Designing a minibinder against a GIY-YIG catalytic domain protein

The target is a GIY-YIG catalytic domain protein from Peptostreptococcus anaerobius. Its site spans strands, loops and helices, with many lysines and arginines alongside tyrosine and methionine side chains.

Target sequence: MFTYLIRCEDGSLYCGYTTDIANRYKKHKDGKGAKYTRNKKVKSLELYIELYSKSDAMRLEALIKNRFSKKEKEELINGDDSLIDQFQLDYKRIVRRPDMDILYT

Starting binder, 90 residues: GYKGLSLEEKIAAFNALAPEFEGEVKELRKQLLEAGRNAKSRKEAIDVMEDLEQDFLDNFRERFRGEPNFNEAVDVLKLIILDMAEEALQ

Predicted starting complex, target first:
């Protein structure tokens, strides 16, 4: 189960959760994703975080959406893991700027 | 907290916090059940349900942001969505 951040061409960030990161990202790129992203060009997948449960992925998504400033989201993207470690969530890994061609294979 | 409550008790708590969304939660529950019933596979059901869940959460945040109970309402709504998704995949 994954929590992710995507960047739109206007510089905005969208946070979501999914069981299938490659499929969900493709839907966003195709304009078939969340209502928020349908009218925006998706630029890139900035990161995803692998969680052990849907509950934890939803909790992390809510924390990022509700408690993170734009600056804090950028700091997380740029490698500041302390922003999520402070919540003592048990996550498996953080993957930044993934190679999407490898994800589809 | 809310984790020990039944689905119906969680819905009642949410309705007390955000009464204007009561009908919308009922409609989401119906939509999730339909997604589980109509899907050709578990993977398809989950994909459709992720769309419904995240669109609902995004709309709720947009409309309820700034209310004094916002964080509490989001916490219980998240638990409701988890229970309803489990129900729909039974």
């Amino acid at each position: 189960m994954f929590t992710y951040l995507i960047r739109c061409e206007d510089g905005s960030l969208y946070c979501g959760y999914t069981t299938d990161i490659a499929n969900r990202y493709k839907k966003h790129k195709d304009g078939k994703g969340a209502k928020y992203t349908r009218n925006k060009k998706v630029k890139s997948l900035e990161l995803y975080i692998e969680l052990y449960s849907k509950s934890d992925a939803m909790r992390l998504e809510a924390l990022i959406k509700n408690r993170f400033s734009k600056k804090e989201k950028e700091e997380l993207i740029n490698g500041d893991d302390s922003l999520i470690d402070q919540f003592q969530l048990d996550y498996k890994r953080i993957v930044r700027r993934p190679d999407m061609d490898i994800l589809y294979t | 907290g809310y984790k020990g409550l039944s689905l119906e008790e969680k819905i009642a708590a949410f309705n007390a916090l955000a009464p204007e969304f009561e009908g919308e939660v009922k409609e989401l529950r119906k939509q999730l059940l339909e997604a589980g019933r109509n899907a050709k596979s578990r993977k398809e059901a989950i994909d459709v349900m992720e769309d419904l869940e995240q669109d609902f959460l995004d709309n709720f945040r947009e409309r309820f942001r700034g209310e004094p109970n916002f964080n509490e309402a989001v916490d219980v709504l998240k638990l409701i969505i988890l229970d309803m998704a489990e129900e729909a995949l039974q």

The binder meets the site with helices 3 and 4. All structures and binding changes here come from computational prediction, not measurement. Each mutant is built on and compared with the template, the best design so far, and its edits carry forward only where stated.

1. Ile81→Val shortens a helix 4 residue resting on target Met58. The edit seems not to matter for predicted binding. Valine still reaches Met58, which may explain the tolerance, although binder Arg61 and Lys78 lose some packing.

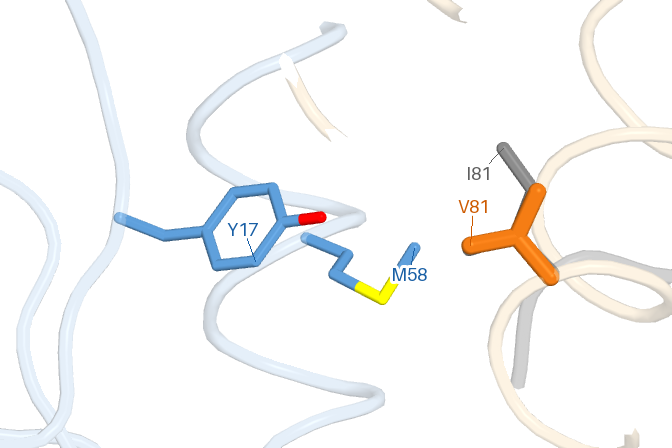
Ile81→Val near target Tyr17 and Met58, with the old side chain gray, the new one orange and target residues blue. The close-ups each come from a single predicted structure, whose polar contacts are dashed; the text follows the consensus of the predictions, so the two can differ.

2. Asp47→Glu/Glu50→Trp changes two helix 3 acids. Asp47 bonds to target Asn23, Arg24 and Lys27, while Glu50 hydrogen-bonds to Thr18 and Thr19 and pairs with Arg24. The predicted outcome is a large loss of affinity. The binder cannot be placed reliably, so there are no new contacts to interpret; disruption of this polar network is a plausible cause.

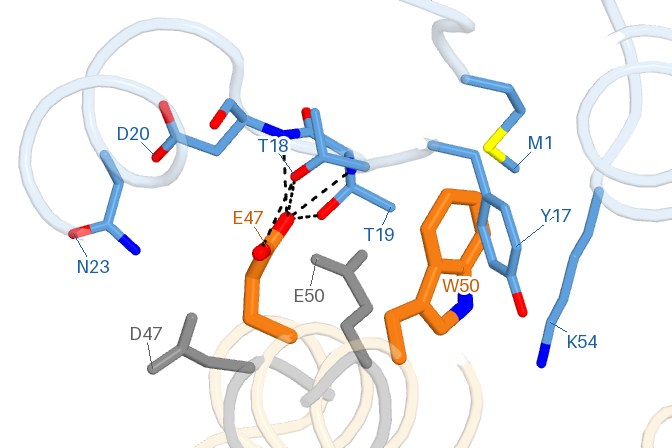
Asp47→Glu/Glu50→Trp with target Thr18, Thr19 and Asn23.

3. Gln54→Tyr replaces a helix 3 residue that lies against target Tyr17 and hydrogen-bonds to its backbone. After this edit, the binder is expected to show lower affinity than the template. Tyrosine keeps both interactions and adds target Arg24 and Ala34, but binder Asp58 loses its packing against target Tyr14. The rigid ring may shift how the helix sits.

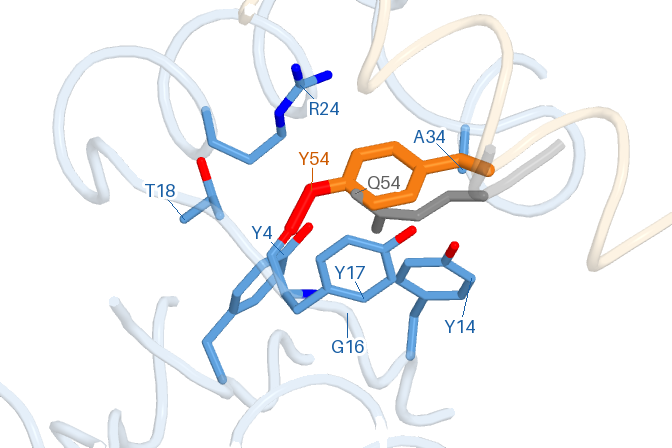
Gln54→Tyr with target Tyr14, Tyr17, Arg24 and Ala34.

4. Glu53→Trp/Gln54→Tyr/Ala85→Asp alters two helix 3 partners of target Tyr17, of which Glu53 also pairs with target Lys54. Ala85, on helix 4, grazes that lysine. With these edits, modelled affinity falls sharply. No dependable arrangement of the complex emerges, though adjacent large rings could crowd Tyr17.

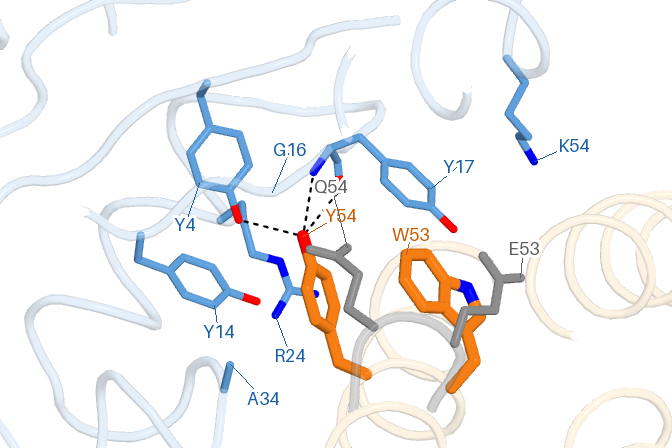
Glu53→Trp/Gln54→Tyr with target Tyr17, Arg24 and Lys54.

5. Gln54→Met removes the amide that bonds to the backbone of target Tyr17. Introducing it increases predicted affinity, and this mutant becomes the template. Methionine lies against target Gly16 and Tyr17, and binder Leu57 now meets Tyr17 too. A flexible, nonpolar chain apparently fits this strand well enough to outweigh the lost hydrogen bond.

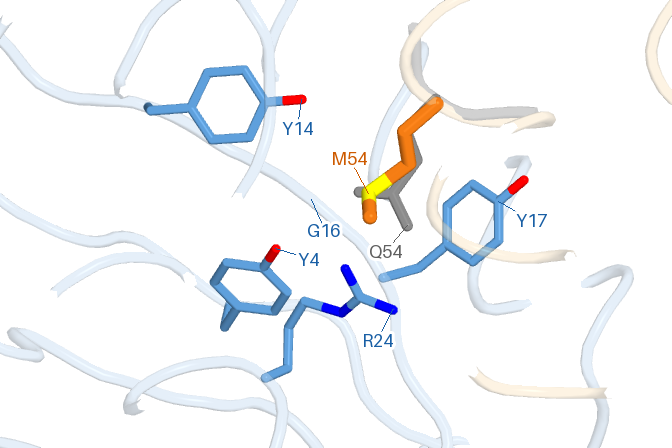
Gln54→Met with target Gly16 and Tyr17.

6. Glu50→Arg reverses the charge facing target Thr18, Thr19 and Arg24. The edit seems to hurt predicted binding badly. The binder's placement becomes uncertain, but arginine would probably repel Arg24 and cannot accept hydrogen bonds as a carboxylate does.

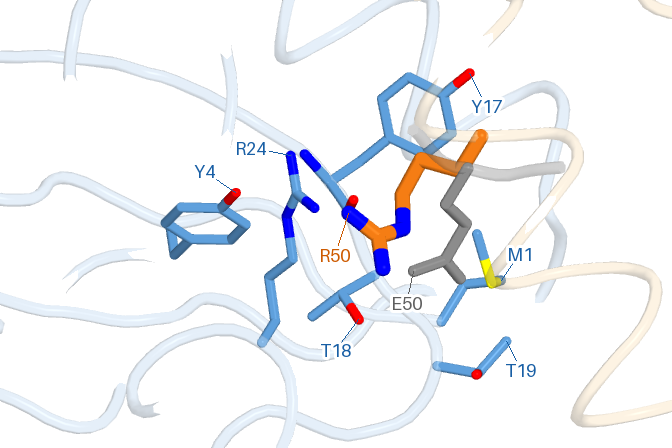
Glu50→Arg with target Thr18, Thr19 and Arg24.

7. Lys26→Ala/Lys78→Leu replaces a helix 2 lysine with no lasting target contact and a helix 4 lysine lying on target Met58 and Ala62. The predicted outcome is a gain of affinity, and both edits enter the template. Leu78 touches only Met58, and Ala26 has no partner. Shedding positive charge may suit this basic site, but neither edit is tested alone.

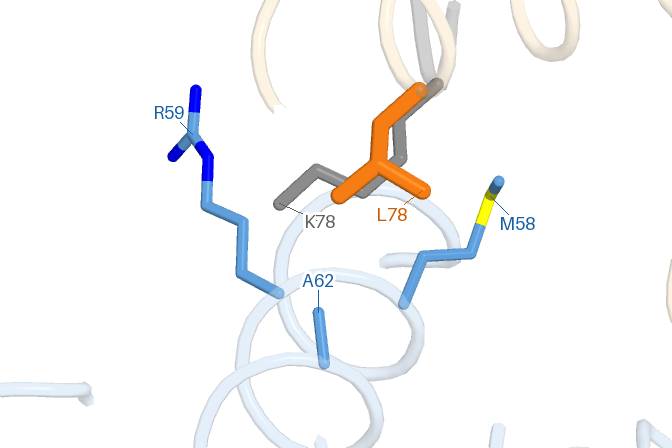
Lys78→Leu with target Met58, Arg59 and Ala62.

8. Glu50→Ile/Ile81→Ala/Leu82→Met changes the acid bonded to target Thr18, Thr19 and Arg24, plus two residues covering target Met58. Leu82 also meets target Lys54 and Ser55. Afterward, the binder is expected to show far lower affinity. Ile50 rests on target Tyr17 and Thr18 without polar bonds, Ala81 scarcely reaches Met58, and Met82 loses Lys54. Lost bonds and thinner packing may both contribute.

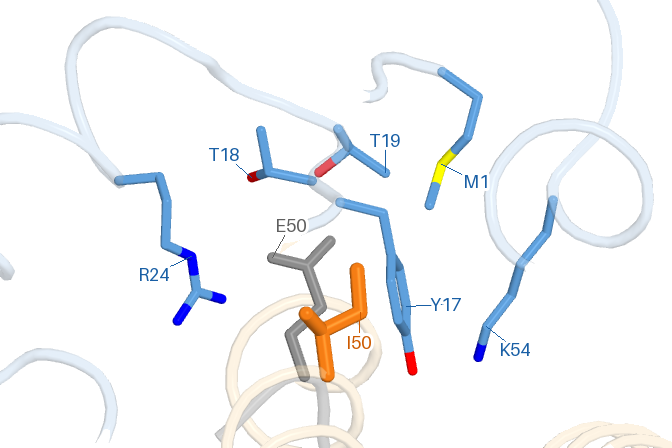
Glu50→Ile with target Tyr17, Thr18, Thr19 and Arg24.

9. Gly23→Ala adds a methyl group on helix 2, where glycine makes no persistent target contact. With this edit, computed affinity stays about level. Alanine finds no partner either, which probably explains the result.

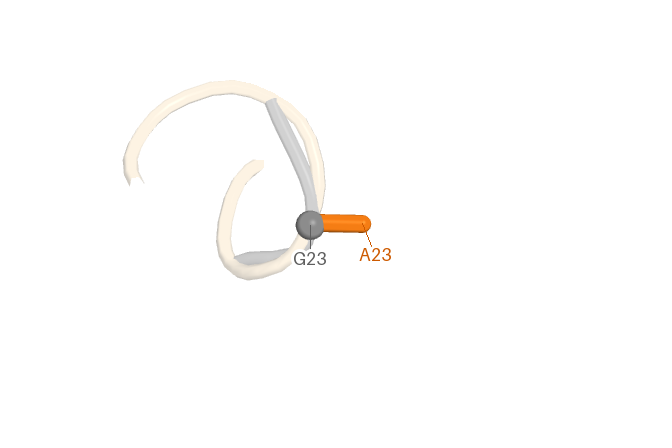
Gly23→Ala, with no target residue near enough to draw.

10. Ile46→Leu/Leu78→Phe/Leu82→Arg changes three nonpolar residues: the first touches target Thr19, the second Met58, and the third Lys54, Ser55 and Met58. Introducing them greatly decreases predicted affinity. Phe78 spans target Met58 and Ala62, but Leu46 only brushes Thr19, and Arg82 trades its packing for a hydrogen bond to Ser55. Lost packing and a positive charge near Lys54 are plausible costs.

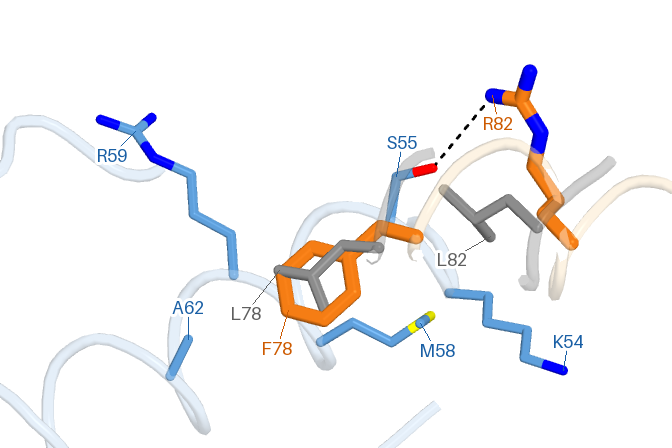
Leu78→Phe/Leu82→Arg with target Lys54, Ser55, Met58 and Ala62.

11. Asp51→Ser/Asp58→Ser/Arg61→Leu removes three helix 3 charges. Asp51 pairs with target Arg24 and Lys27, Asp58 engages Tyr14, Tyr36 and Lys65, and Arg61 leans on Lys65. The combination seems to hurt predicted binding. The serines hydrogen-bond to Arg24 and Lys65, and Leu61 meets target Ala62 and Lys65. A new salt bridge from binder Asp75 to target Arg59 apparently cannot offset those lost, including binder Asp55's to target Arg38.

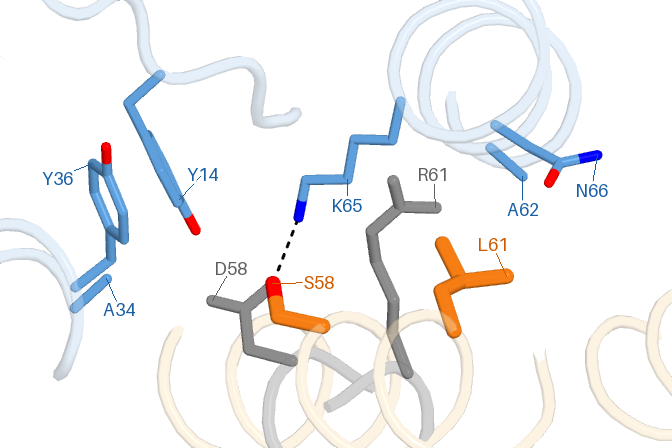
Asp58→Ser/Arg61→Leu with target Tyr14, Tyr36, Ala62 and Lys65.

12. Ile46→Phe/Glu53→Gln/Glu62→Asp edits helix 3, where Ile46 touches target Thr19, Glu53 bonds to Tyr17 and Lys54, and Glu62 hydrogen-bonds to Tyr36. The predicted outcome is a large loss of affinity. Phe46 keeps Thr19 and Gln53 keeps Tyr17, but the Lys54 salt bridge and Tyr36 bond disappear. Both the charge and the reach of the acids may matter.

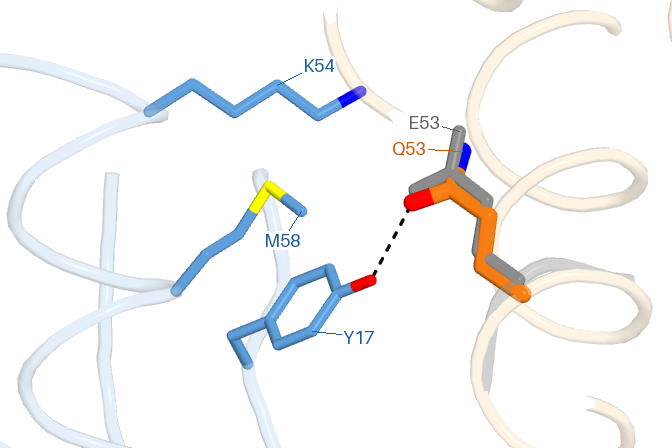
Glu53→Gln with target Tyr17, Lys54 and Met58.

13. Glu22→Ala/Met49→Gln/Val74→Glu changes two residues without stable target contacts and a helix 4 valine that skims target Ala62 and Asn66. After these edits, the binder is expected to gain affinity, and all three join the template. Only Glu74 finds a partner, hydrogen-bonding to Asn66. Its longer, polar chain may explain the gain, though its effect is not isolated.

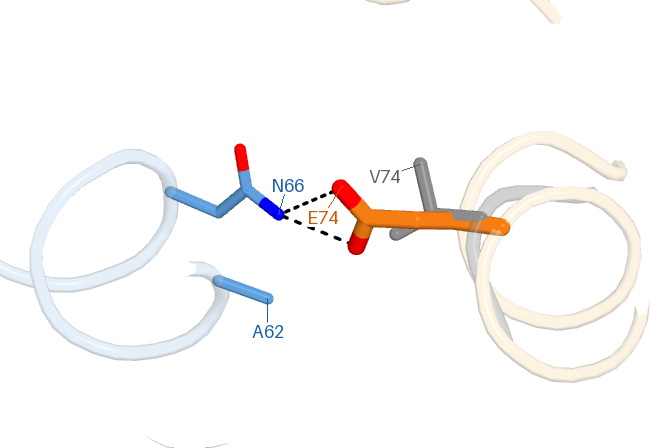
Val74→Glu with target Ala62 and Asn66.

14. Asp47→Gly/Asp55→Pro removes one acid engaging target Asn23, Arg24 and Lys27 and another engaging Lys35 and Arg38. With this pair, modelled affinity decreases. Gly47 keeps only a backbone hydrogen bond to Arg24, and Pro55 has no lasting contact. Besides losing salt bridges, both replacements may destabilize helix 3.

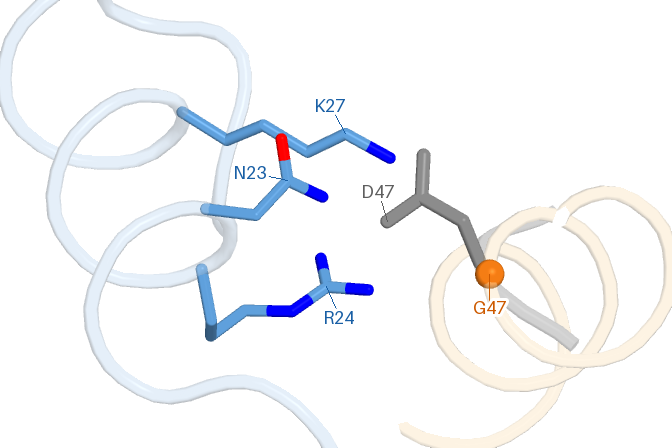
Asp47→Gly with target Asn23, Arg24 and Lys27.

15. Ile46→Gln/Glu53→Trp/Arg65→His alters the residue on target Thr19, the acid bonded to Tyr17 and Lys54, and a loop residue bonded to Asn66. Introducing these edits sharply lowers predicted affinity. Gln46 makes only glancing contacts, His65 loses Asn66, and Trp53 lies on Tyr17 while binder Leu57 leaves it. Every mutant lacking Glu53 fares poorly, hinting that its salt bridge matters, but each carries other edits.

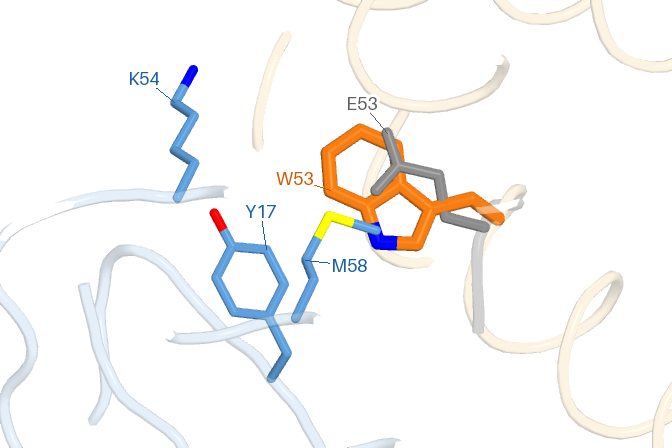
Glu53→Trp with target Tyr17, Lys54 and Met58.

16. Arg61→Tyr replaces a residue that pairs with target Glu61 but lies against the like-charged target Lys65. The edit seems to make little difference to predicted binding. The ring covers target Ala62, Lys65 and Asn66, so added packing and relieved repulsion may balance the lost salt bridge.

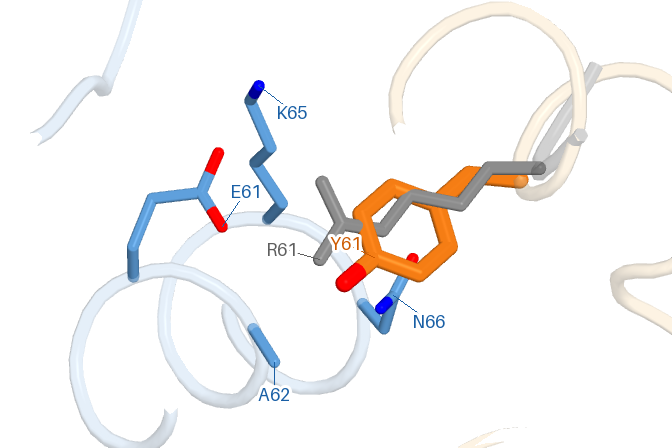
Arg61→Tyr with target Glu61, Ala62, Lys65 and Asn66.

17. Leu78→Gln puts an amide where leucine touches target Met58. The predicted outcome is essentially unchanged affinity. Glutamine keeps Met58 and hydrogen-bonds to the backbone of target Arg59, while binder Arg61 loses its packing against target Lys65. This position appears to accept either neutral side chain.

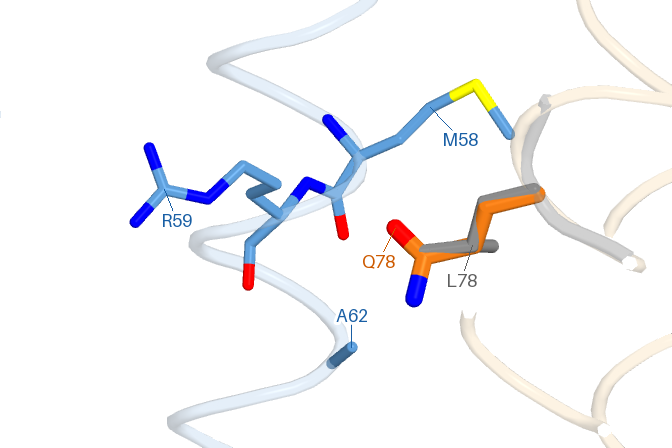
Leu78→Gln with target Met58, Arg59 and Ala62.

The best design is mutant 13, carrying Glu22→Ala/Lys26→Ala/Met49→Gln/Gln54→Met/Val74→Glu/Lys78→Leu. It is predicted to bind far better than the starting binder, with a confidently modelled interface.

Final sequence: GYKGLSLEEKIAAFNALAPEFAGEVAELRKQLLEAGRNAKSRKEAIDVQEDLEMDFLDNFRERFRGEPNFNEAEDVLLLIILDMAEEALQ

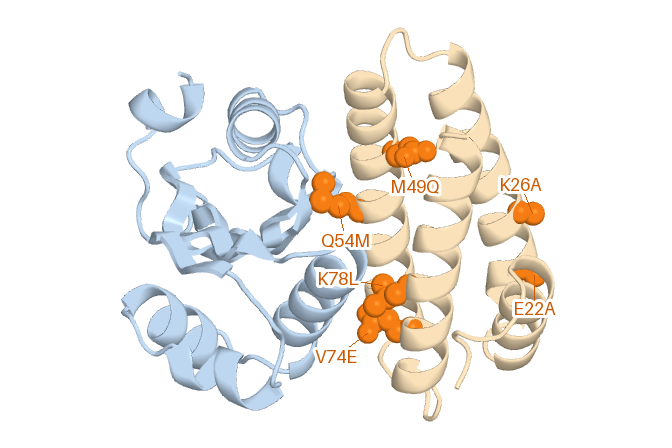
The final complex, with the target pale blue, the binder pale orange and side chains that differ from the start as orange spheres.

The predictions favor an acidic face on binder helix 3. Glu50, bonded to target Thr18, Thr19 and Arg24, has the clearest support. Combined edits also argue for keeping Asp47, Asp51, Glu53, Asp55 and Asp58 opposite the target's lysines and arginines. At binder position 54, flexible, nonpolar methionine is preferred to glutamine or tyrosine, while Ile46 and Leu57 supply packing on target Thr19 and Tyr17.

On helix 4, the favored designs cover target Met58 with Leu82, isoleucine or valine at 81, and leucine or glutamine at 78, and offer Glu74 to target Asn66. Binder position 61 accepts arginine or tyrosine. The predictions disfavor a positive charge at binder position 50 and, less directly, at 82, along with bulky rings at 50, 53 or 54 and the exchange of helix 3 acids for neutral or helix-breaking residues.